The target was coenzyme PQQ synthesis protein D (PqqD) from Paenibacillus.

Target sequence: MASYIHKEKFEVLELDGESVILNADAFMVTTLNEVGSFCWSLLHEPCTIRQMIQTVQTHYAVEDESIEQDIEQFVTHLMDCGLIRHAS

Starting minibinder sequence: MKNLKELPKKFSRTLPYEEFIEEAIKGREDLKEFIEEIQREYLEPKEDPKEVALIYLEAILLFRKYGSSPYARERIKKILARKYGLKAN

In silico complex, binder last:
């Protein structure tokens, strides 16, 4: 089961529960909304997609199964941007 | 406990530095003036254009975080000068 962790070298600024991640090597900015910022905070340590889904569901008291797809797309996006890596 | 039945569809958005800067300055003359102030006080003569873009991006983010008061502007400039090793012109 794959786990993910964010790379430590990116500058991150937080604004009212949202985050902005600076990728200086690629000259790209990634903005995270409130839920994205929460998920990003979980990636300070190795985290599987299943663990992330469960943590988000518990924190927000969510019964909506669509959150699983949103989280999978989020992780894929961050991998594509080079902001996170496999921790396994 | 938050209710996620109205959760936003997108957690993240990614765009180039230049597009982010352009979007942030659009319609914001105070921010544009602040960026020009940083250029005059710390970045003349020319710096590496990519490093300049990074400095402007961080200036924009700090401006959003701390606001536009004269005190905040001076503090932001000191933060940037220390971080990027800039000397006043």
């Amino acid at each position: 089961m794959a786990s993910y962790i964010h790379k430590e070298k990116f500058e991150v600024l937080e604004l009212d529960g949202e985050s902005v991640i600076l990728n200086a090597d690629a000259f790209m900015v990634t903005t995270l909304n409130e839920v994205g910022s929460f998920c990003w905070s979980l990636l300070h340590e190795p985290c599987t997609i299943r663990q992330m889904i469960q943590t988000v569901q518990t924190h927000y008291a969510v019964e909506d199964e669509s959150i699983e797809q949103d989280i999978e797309q989020f992780v894929t996006h961050l991998m594509d941007c080079g902001l996170i890596r496999h921790a396994s | 406990m938050k209710n996620l039945k109205e959760l936003p569809k997108k957690f993240s958005r990614t765009l180039p530095y230049e597009e982010f800067i352009e979007e942030a300055i659009k319609g914001r003359e105070d921010l544009k003036e602040f960026i020009e102030e940083i250029q005059r006080e710390y970045l003349e003569p020319k710096e590496d254009p990519k490093e300049v873009a990074l400095i402007y991006l961080e200036a924009i983010l700090l401006f959003r975080k701390y606001g536009s008061s004269p005190y905040a502007r001076e503090r932001i400039k000191k933060i940037l000068a220390r971080k990027y090793g800039l000397k006043a012109n």

All structures and effects on binding described here came from computational prediction, and none was measured in a laboratory.

The first mutant combined S12R, T14Q and K65F, and was predicted to bind far more weakly than its parent, the starting design. On the binder's strand, T14 had formed hydrogen bonds with target T30 and H77, which the longer glutamine lost. R12 reached more of the target, but F65, in the binder's third helix, let go of target L15. The lost hydrogen bonds were a plausible cause, though no swap was tested alone.

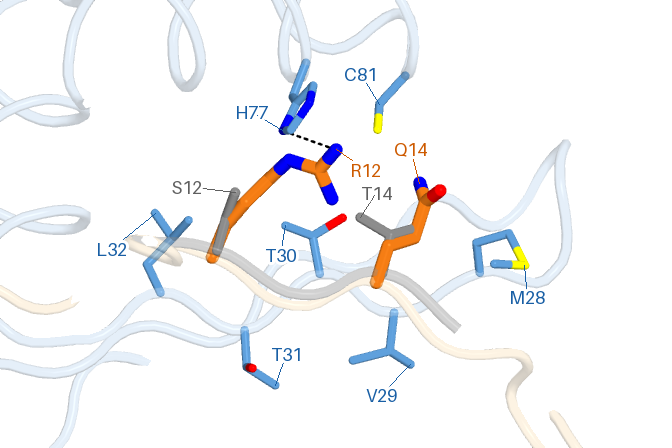
S12R and T14Q near target T30, H77 and C81, with old side chains in gray, new ones in orange and target residues in blue. These views use one predicted model apiece and draw its polar contacts as dashes; a bond that most other predictions lack is treated as absent in the text.

With M1E, R64Y and K65E, predicted binding was essentially unchanged, and the parent was kept. The binder's first residue left target H59 and A61, while Y64 still rested against target L15 and E65 only grazed it. Those terminal contacts therefore seemed dispensable.

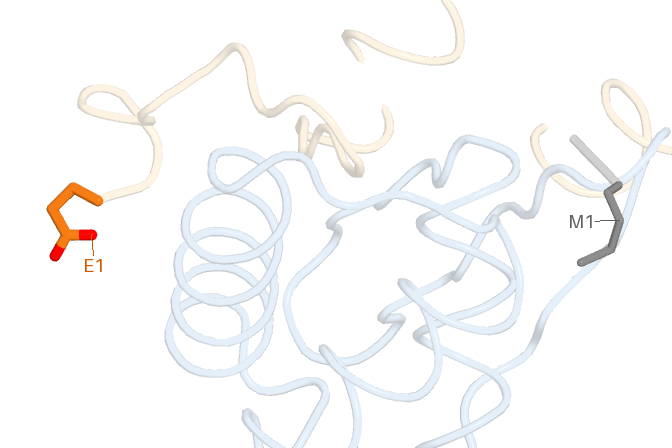
M1E, with the old binder laid onto the new pose and no target residue near enough to draw.

The strand swaps R13M and L15V were predicted to strengthen binding greatly. Both positions kept their backbone hydrogen bonds, to target T31 and V29 respectively, and the gains appeared elsewhere. Binder K50 met target A24 and formed a salt bridge with D25. Target E11 gained contact with binder L54 and escaped the like charge of E58, although it lost its salt bridge to binder K83. The new strand may have let the helices settle differently. This mutant became the parent.

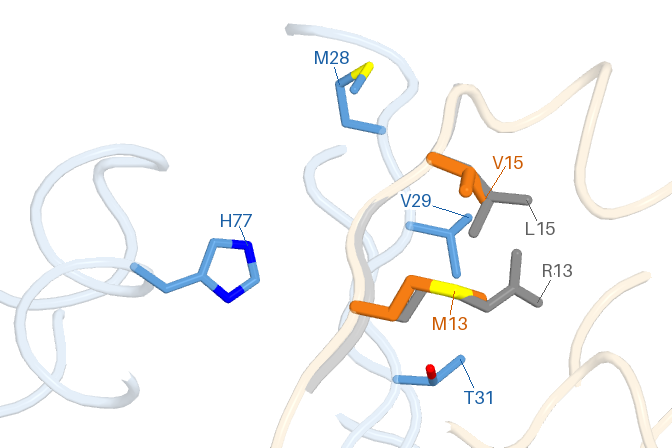
R13M and L15V beside target M28, V29, T31 and H77.

A mutant carrying K5Y, P8N and L61H ranked level with the new parent and was set aside. The two loop positions only brushed the target. In the third helix, H61 lay against target L13, E14 and L15 and hydrogen-bonded to the E14 backbone, a gain perhaps offset by hydrophobic contacts lost at binder L54 and L57.

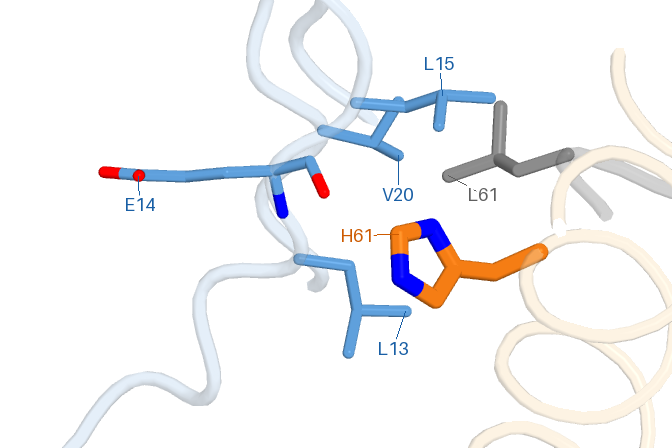
L61H among target L13, E14, L15 and V20.

Predicted affinity decreased sharply with Y17L and L54E. In the first helix, L17 preserved the tyrosine's contacts with target F27 and V29. Binder L54, however, had touched target E11, L13 and L22, and glutamate retained only L22. An acid probably suited this partly hydrophobic, partly acidic patch poorly.

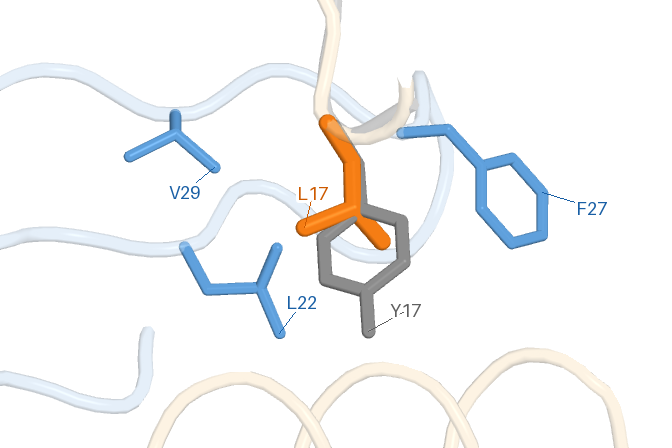
Y17L near target L22, F27 and V29.

Together, K5L, M13R and L54R were predicted to weaken binding. Position 5 stayed off the target and R13 kept its backbone bond, but R54 held none of the leucine's contacts. The salt bridge from binder K50 to target D25 also disappeared, suggesting a looser hold by the third helix.

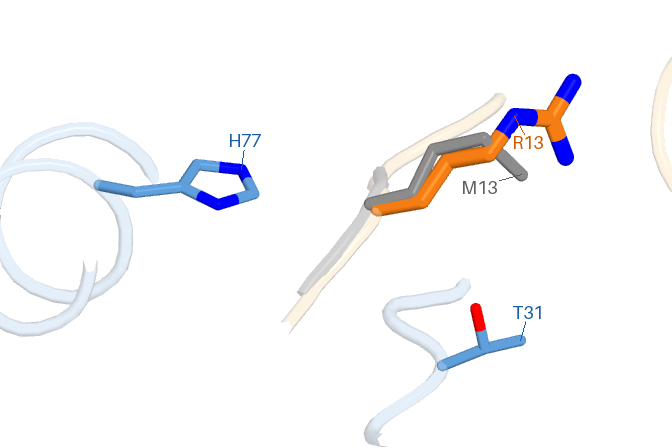
M13R beside target T31 and H77.

The mutant with M13R, L54R and L61H ranked higher and became the parent. Here binder R54 reached target L22, H61 sat against target L13 and E14, and the K50 salt bridge survived. Binder F20 and P49 also gained contacts with target V20 and F27, respectively. This mutant differed from the previous one only in having H61 and retaining K5. Since position 5 lay off the interface, histidine was the likelier cause, although its earlier appearance without benefit suggested a dependence on the accompanying swaps.

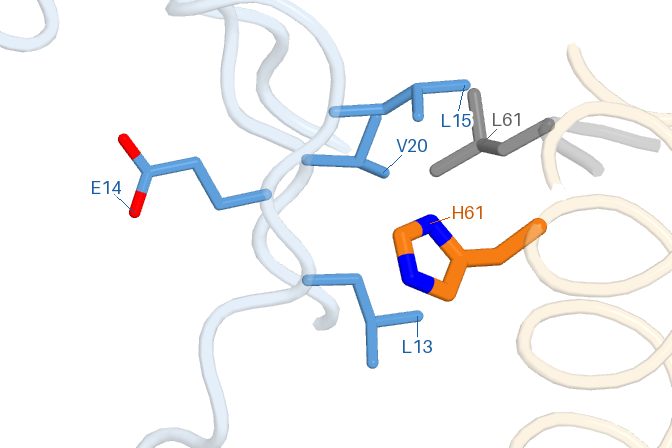
L61H with target L13, E14, L15 and V20.

Predicted binding was much weaker after M1Y, R13L and T14M. Binder Y1 lost target E34, while binder L13 maintained the backbone pairing. Like glutamine before it, M14 stayed against target M28 and C81 but could not replace the threonine's hydrogen bonds to T30 and H77.

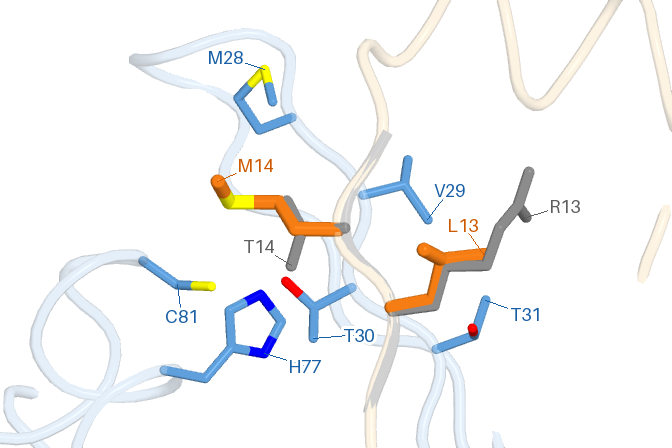
T14M and R13L near target M28, T30, T31, H77 and C81.

The combination of V15F, K50E and K83M ranked far lower. Binder F15 added contact with target T31, but the salt bridges from binder K50 to target D25 and from binder K83 to target E11 were gone. Removing positive charges that faced target acids, and reversing one, probably contributed.

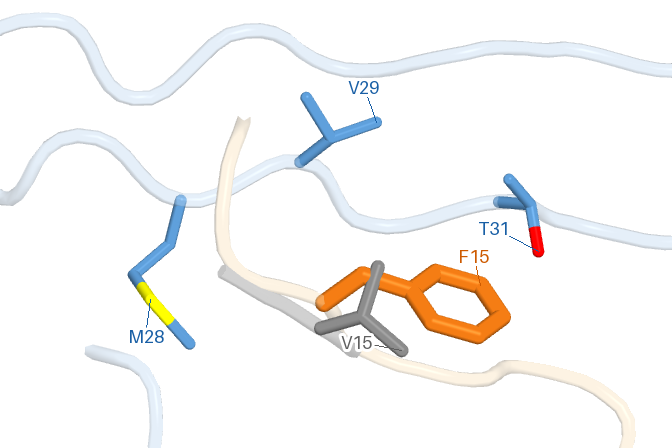
V15F beside target M28, V29 and T31.

K2N and L7V left predicted affinity about where it was, and the parent stayed. In the binder's N-terminal loop, position 2 gave up a glancing contact with target Y60, and position 7 moved from target I67 to H77. The loop appeared able to lie in more than one way.

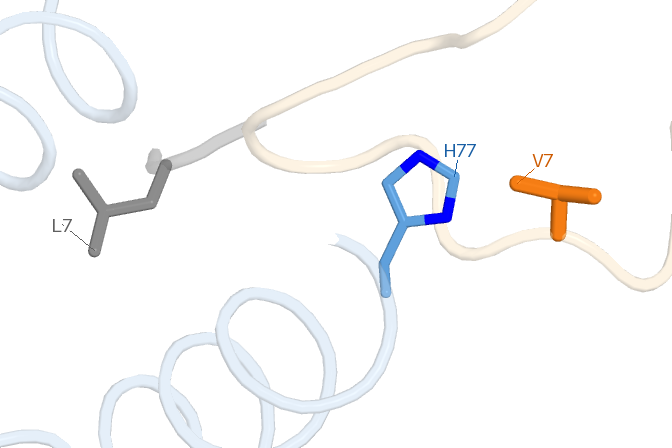
L7V near target H77, with the old binder laid onto the new pose.

The swaps E6T, F20R and K65S were predicted to weaken binding greatly. Position 6 remained off the target, and S65 lost target L15. In the first helix, F20 had covered target V20, V29 and T31. Arginine hydrogen-bonded to T31 but left V20 and brought a charge onto a largely nonpolar surface, probably a poor trade. The binder's K50 salt bridge was lost too.

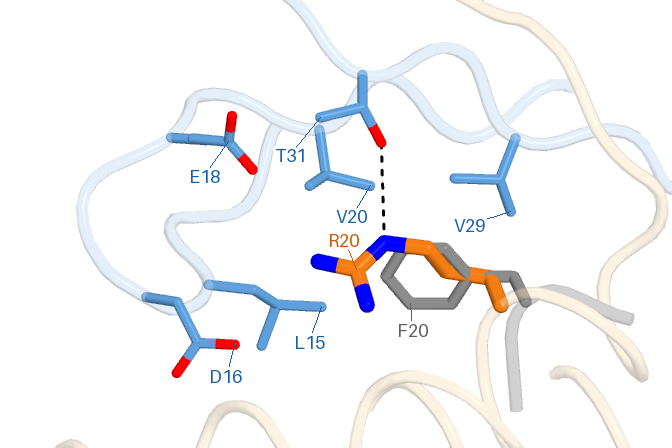
F20R near target L15, V20, V29 and T31.

No real change in predicted binding followed F11Y, R13V and F20Y, so they were not carried forward. Binder Y11 occupied nearly the same pocket as phenylalanine, including target V35, C39, I71 and F74. Binder Y20 kept the old ring's contacts, and V13 kept the backbone bond. Both aromatic sites seemed to tolerate an added hydroxyl.

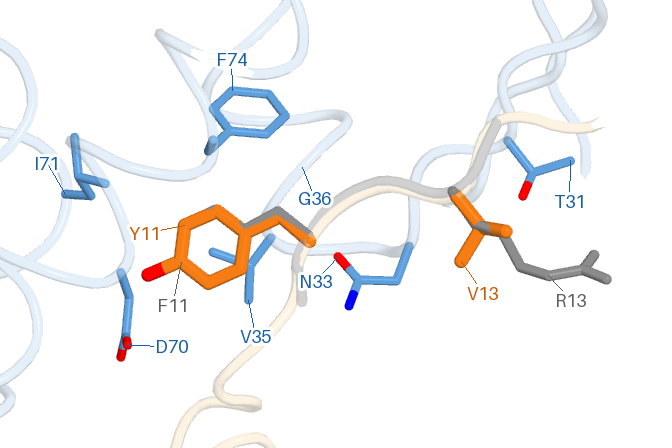
F11Y and R13V with target T31, N33, V35, I71 and F74.

A mutant bearing M1F, K2E and A53T was predicted to bind much more weakly. The binder's first two residues came away from the target, and T53 lost the alanine's contact with target F27. Farther along the third helix, L57 and K65 also lost hydrophobic contacts, so the larger, branched threonine may have disturbed the helix's seating.

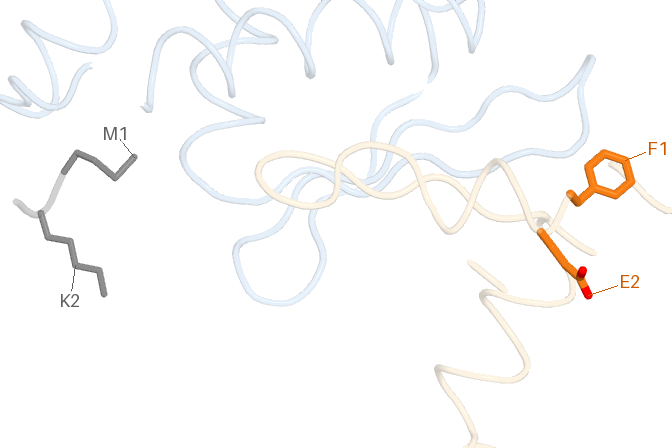
M1F and K2E, with the old binder laid onto the new pose and no target residue within drawing range.

Predicted affinity decreased with E6K, F11K and T14V. Position 6 again made no lasting contact. Binder K11 kept its backbone bond to target N33 but withdrew from C39, I67, D70 and I71. Binder V14, shaped like threonine but lacking its hydroxyl, lost the hydrogen bonds to target T30 and H77. Either change could have been responsible.

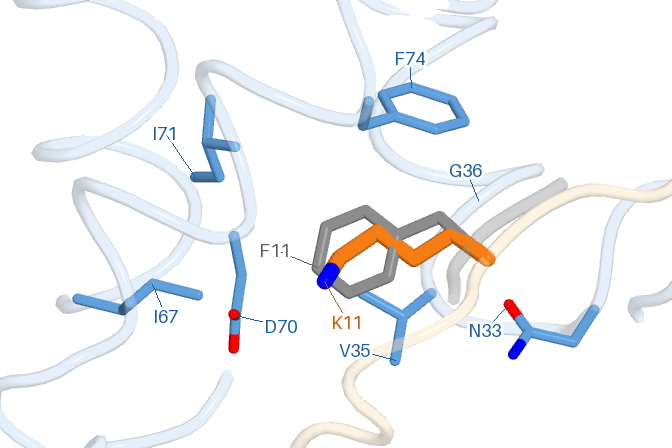
F11K among target N33, V35, I67, D70, I71 and F74.

L7V paired with P16T ranked far below the parent. Binder V7 only skimmed target I67, and T16 still touched target M28, but binder P49 lost target F27 and K50 lost A24 and D25. Because L7V had been tolerated earlier, suspicion fell on P16T. Proline's rigidity may have helped orient the helices, though its own contacts did not explain the result.

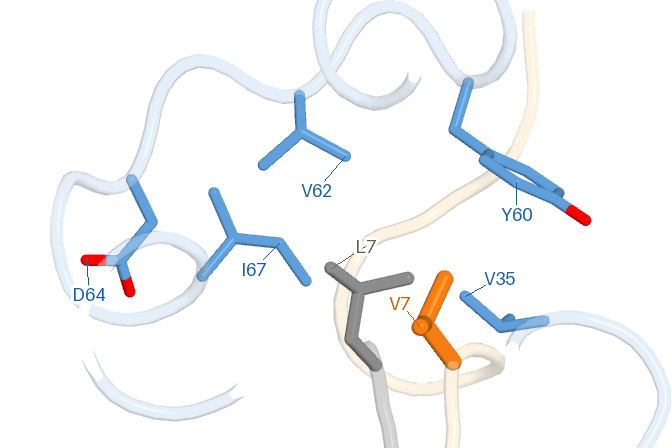
L7V near target V35, Y60, V62 and I67.

With L4I and T14F, predicted binding was weaker. Binder I4 lost target Y60, and F14 remained against target M28 and C81 without hydrogen-bonding to T30 or H77. Once more, nonpolar bulk seemed a poor substitute for the hydroxyl.

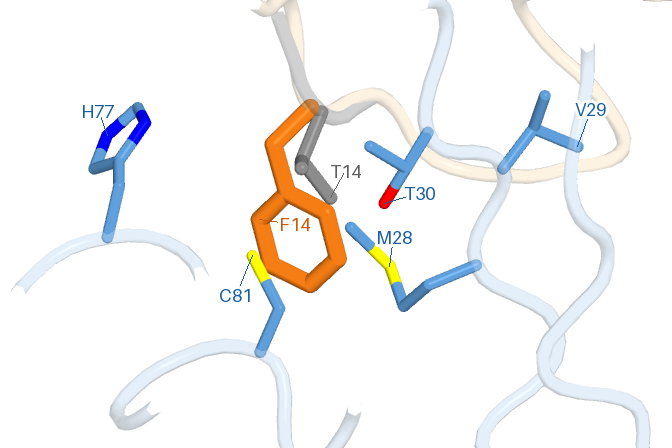
T14F beside target M28, T30, H77 and C81.

The mutant with L4S, F11L and S12G ranked about the same as the parent, which was retained. Binder S4 and G12 made only light contact, and L11 filled less of the pocket while keeping target V35, G36 and F74. Binder L7 and K9 picked up target V35 and D70, perhaps in compensation. Leucine touched the same residues as the earlier lysine, so incomplete filling alone was unlikely to explain that mutant's decline.

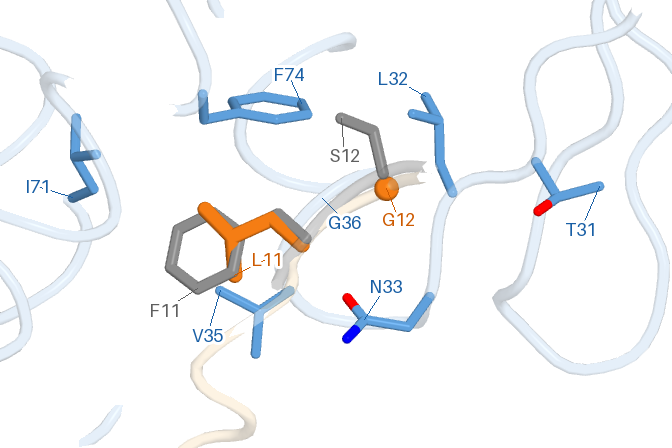
F11L and S12G near target L32, N33, V35, G36 and F74.

R13S and A53F brought a large decrease in predicted affinity. Binder S13 kept the backbone bond to target T31, but F53 met target L22 and V29 instead of F27, while binder F20, H61 and K65 each lost contact with a target neighbor. As with threonine, extra bulk at position 53 may have displaced the helix.

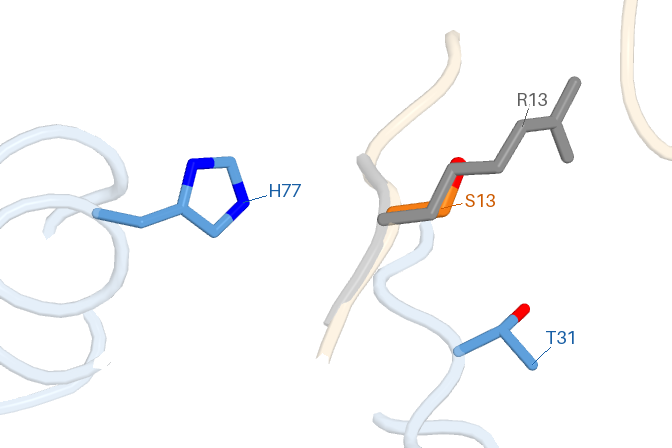
R13S beside target T31 and H77.

The best design was the seventh mutant, which ranked far higher than the start and had a confidently predicted interface. It carried L15V, L54R and L61H, position 13 having returned to arginine.

Final sequence: MKNLKELPKKFSRTVPYEEFIEEAIKGREDLKEFIEEIQREYLEPKEDPKEVARIYLEAIHLFRKYGSSPYARERIKKILARKYGLKAN

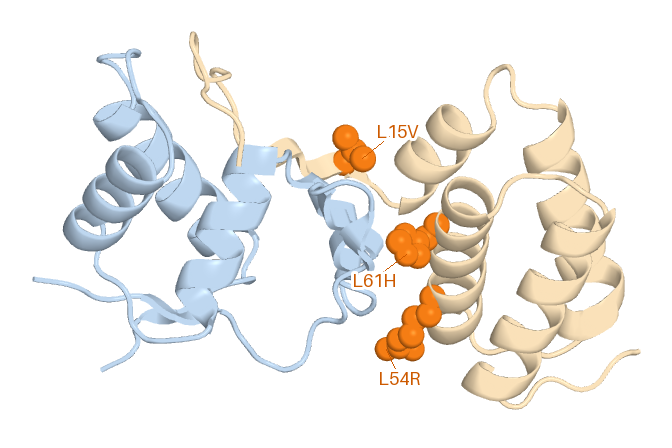
The final complex, with the target in pale blue, the binder in pale orange and side chains that differ from the start as orange spheres.

Overall, the predictions favored a binder whose backbone paired with target F27, V29, T31 and N33. Along that stretch they favored threonine at binder position 14, with its hydroxyl reaching target T30 and H77, and probably valine at 15 and proline at 16. Position 13 kept its backbone bond with every side chain tried. Binder position 11 accepted an aromatic ring or leucine, and position 20 accepted phenylalanine or tyrosine.

In the binder's third helix, the predictions favored lysine at 50 facing target D25, a small alanine at 53, and histidine at 61 when arginine occupied 54. They disfavored mutants that replaced T14, put a charge at 11 or 20, placed an acid at 50 or 54, or enlarged 53. Because swaps always came in groups, each of these preferences remained an inference.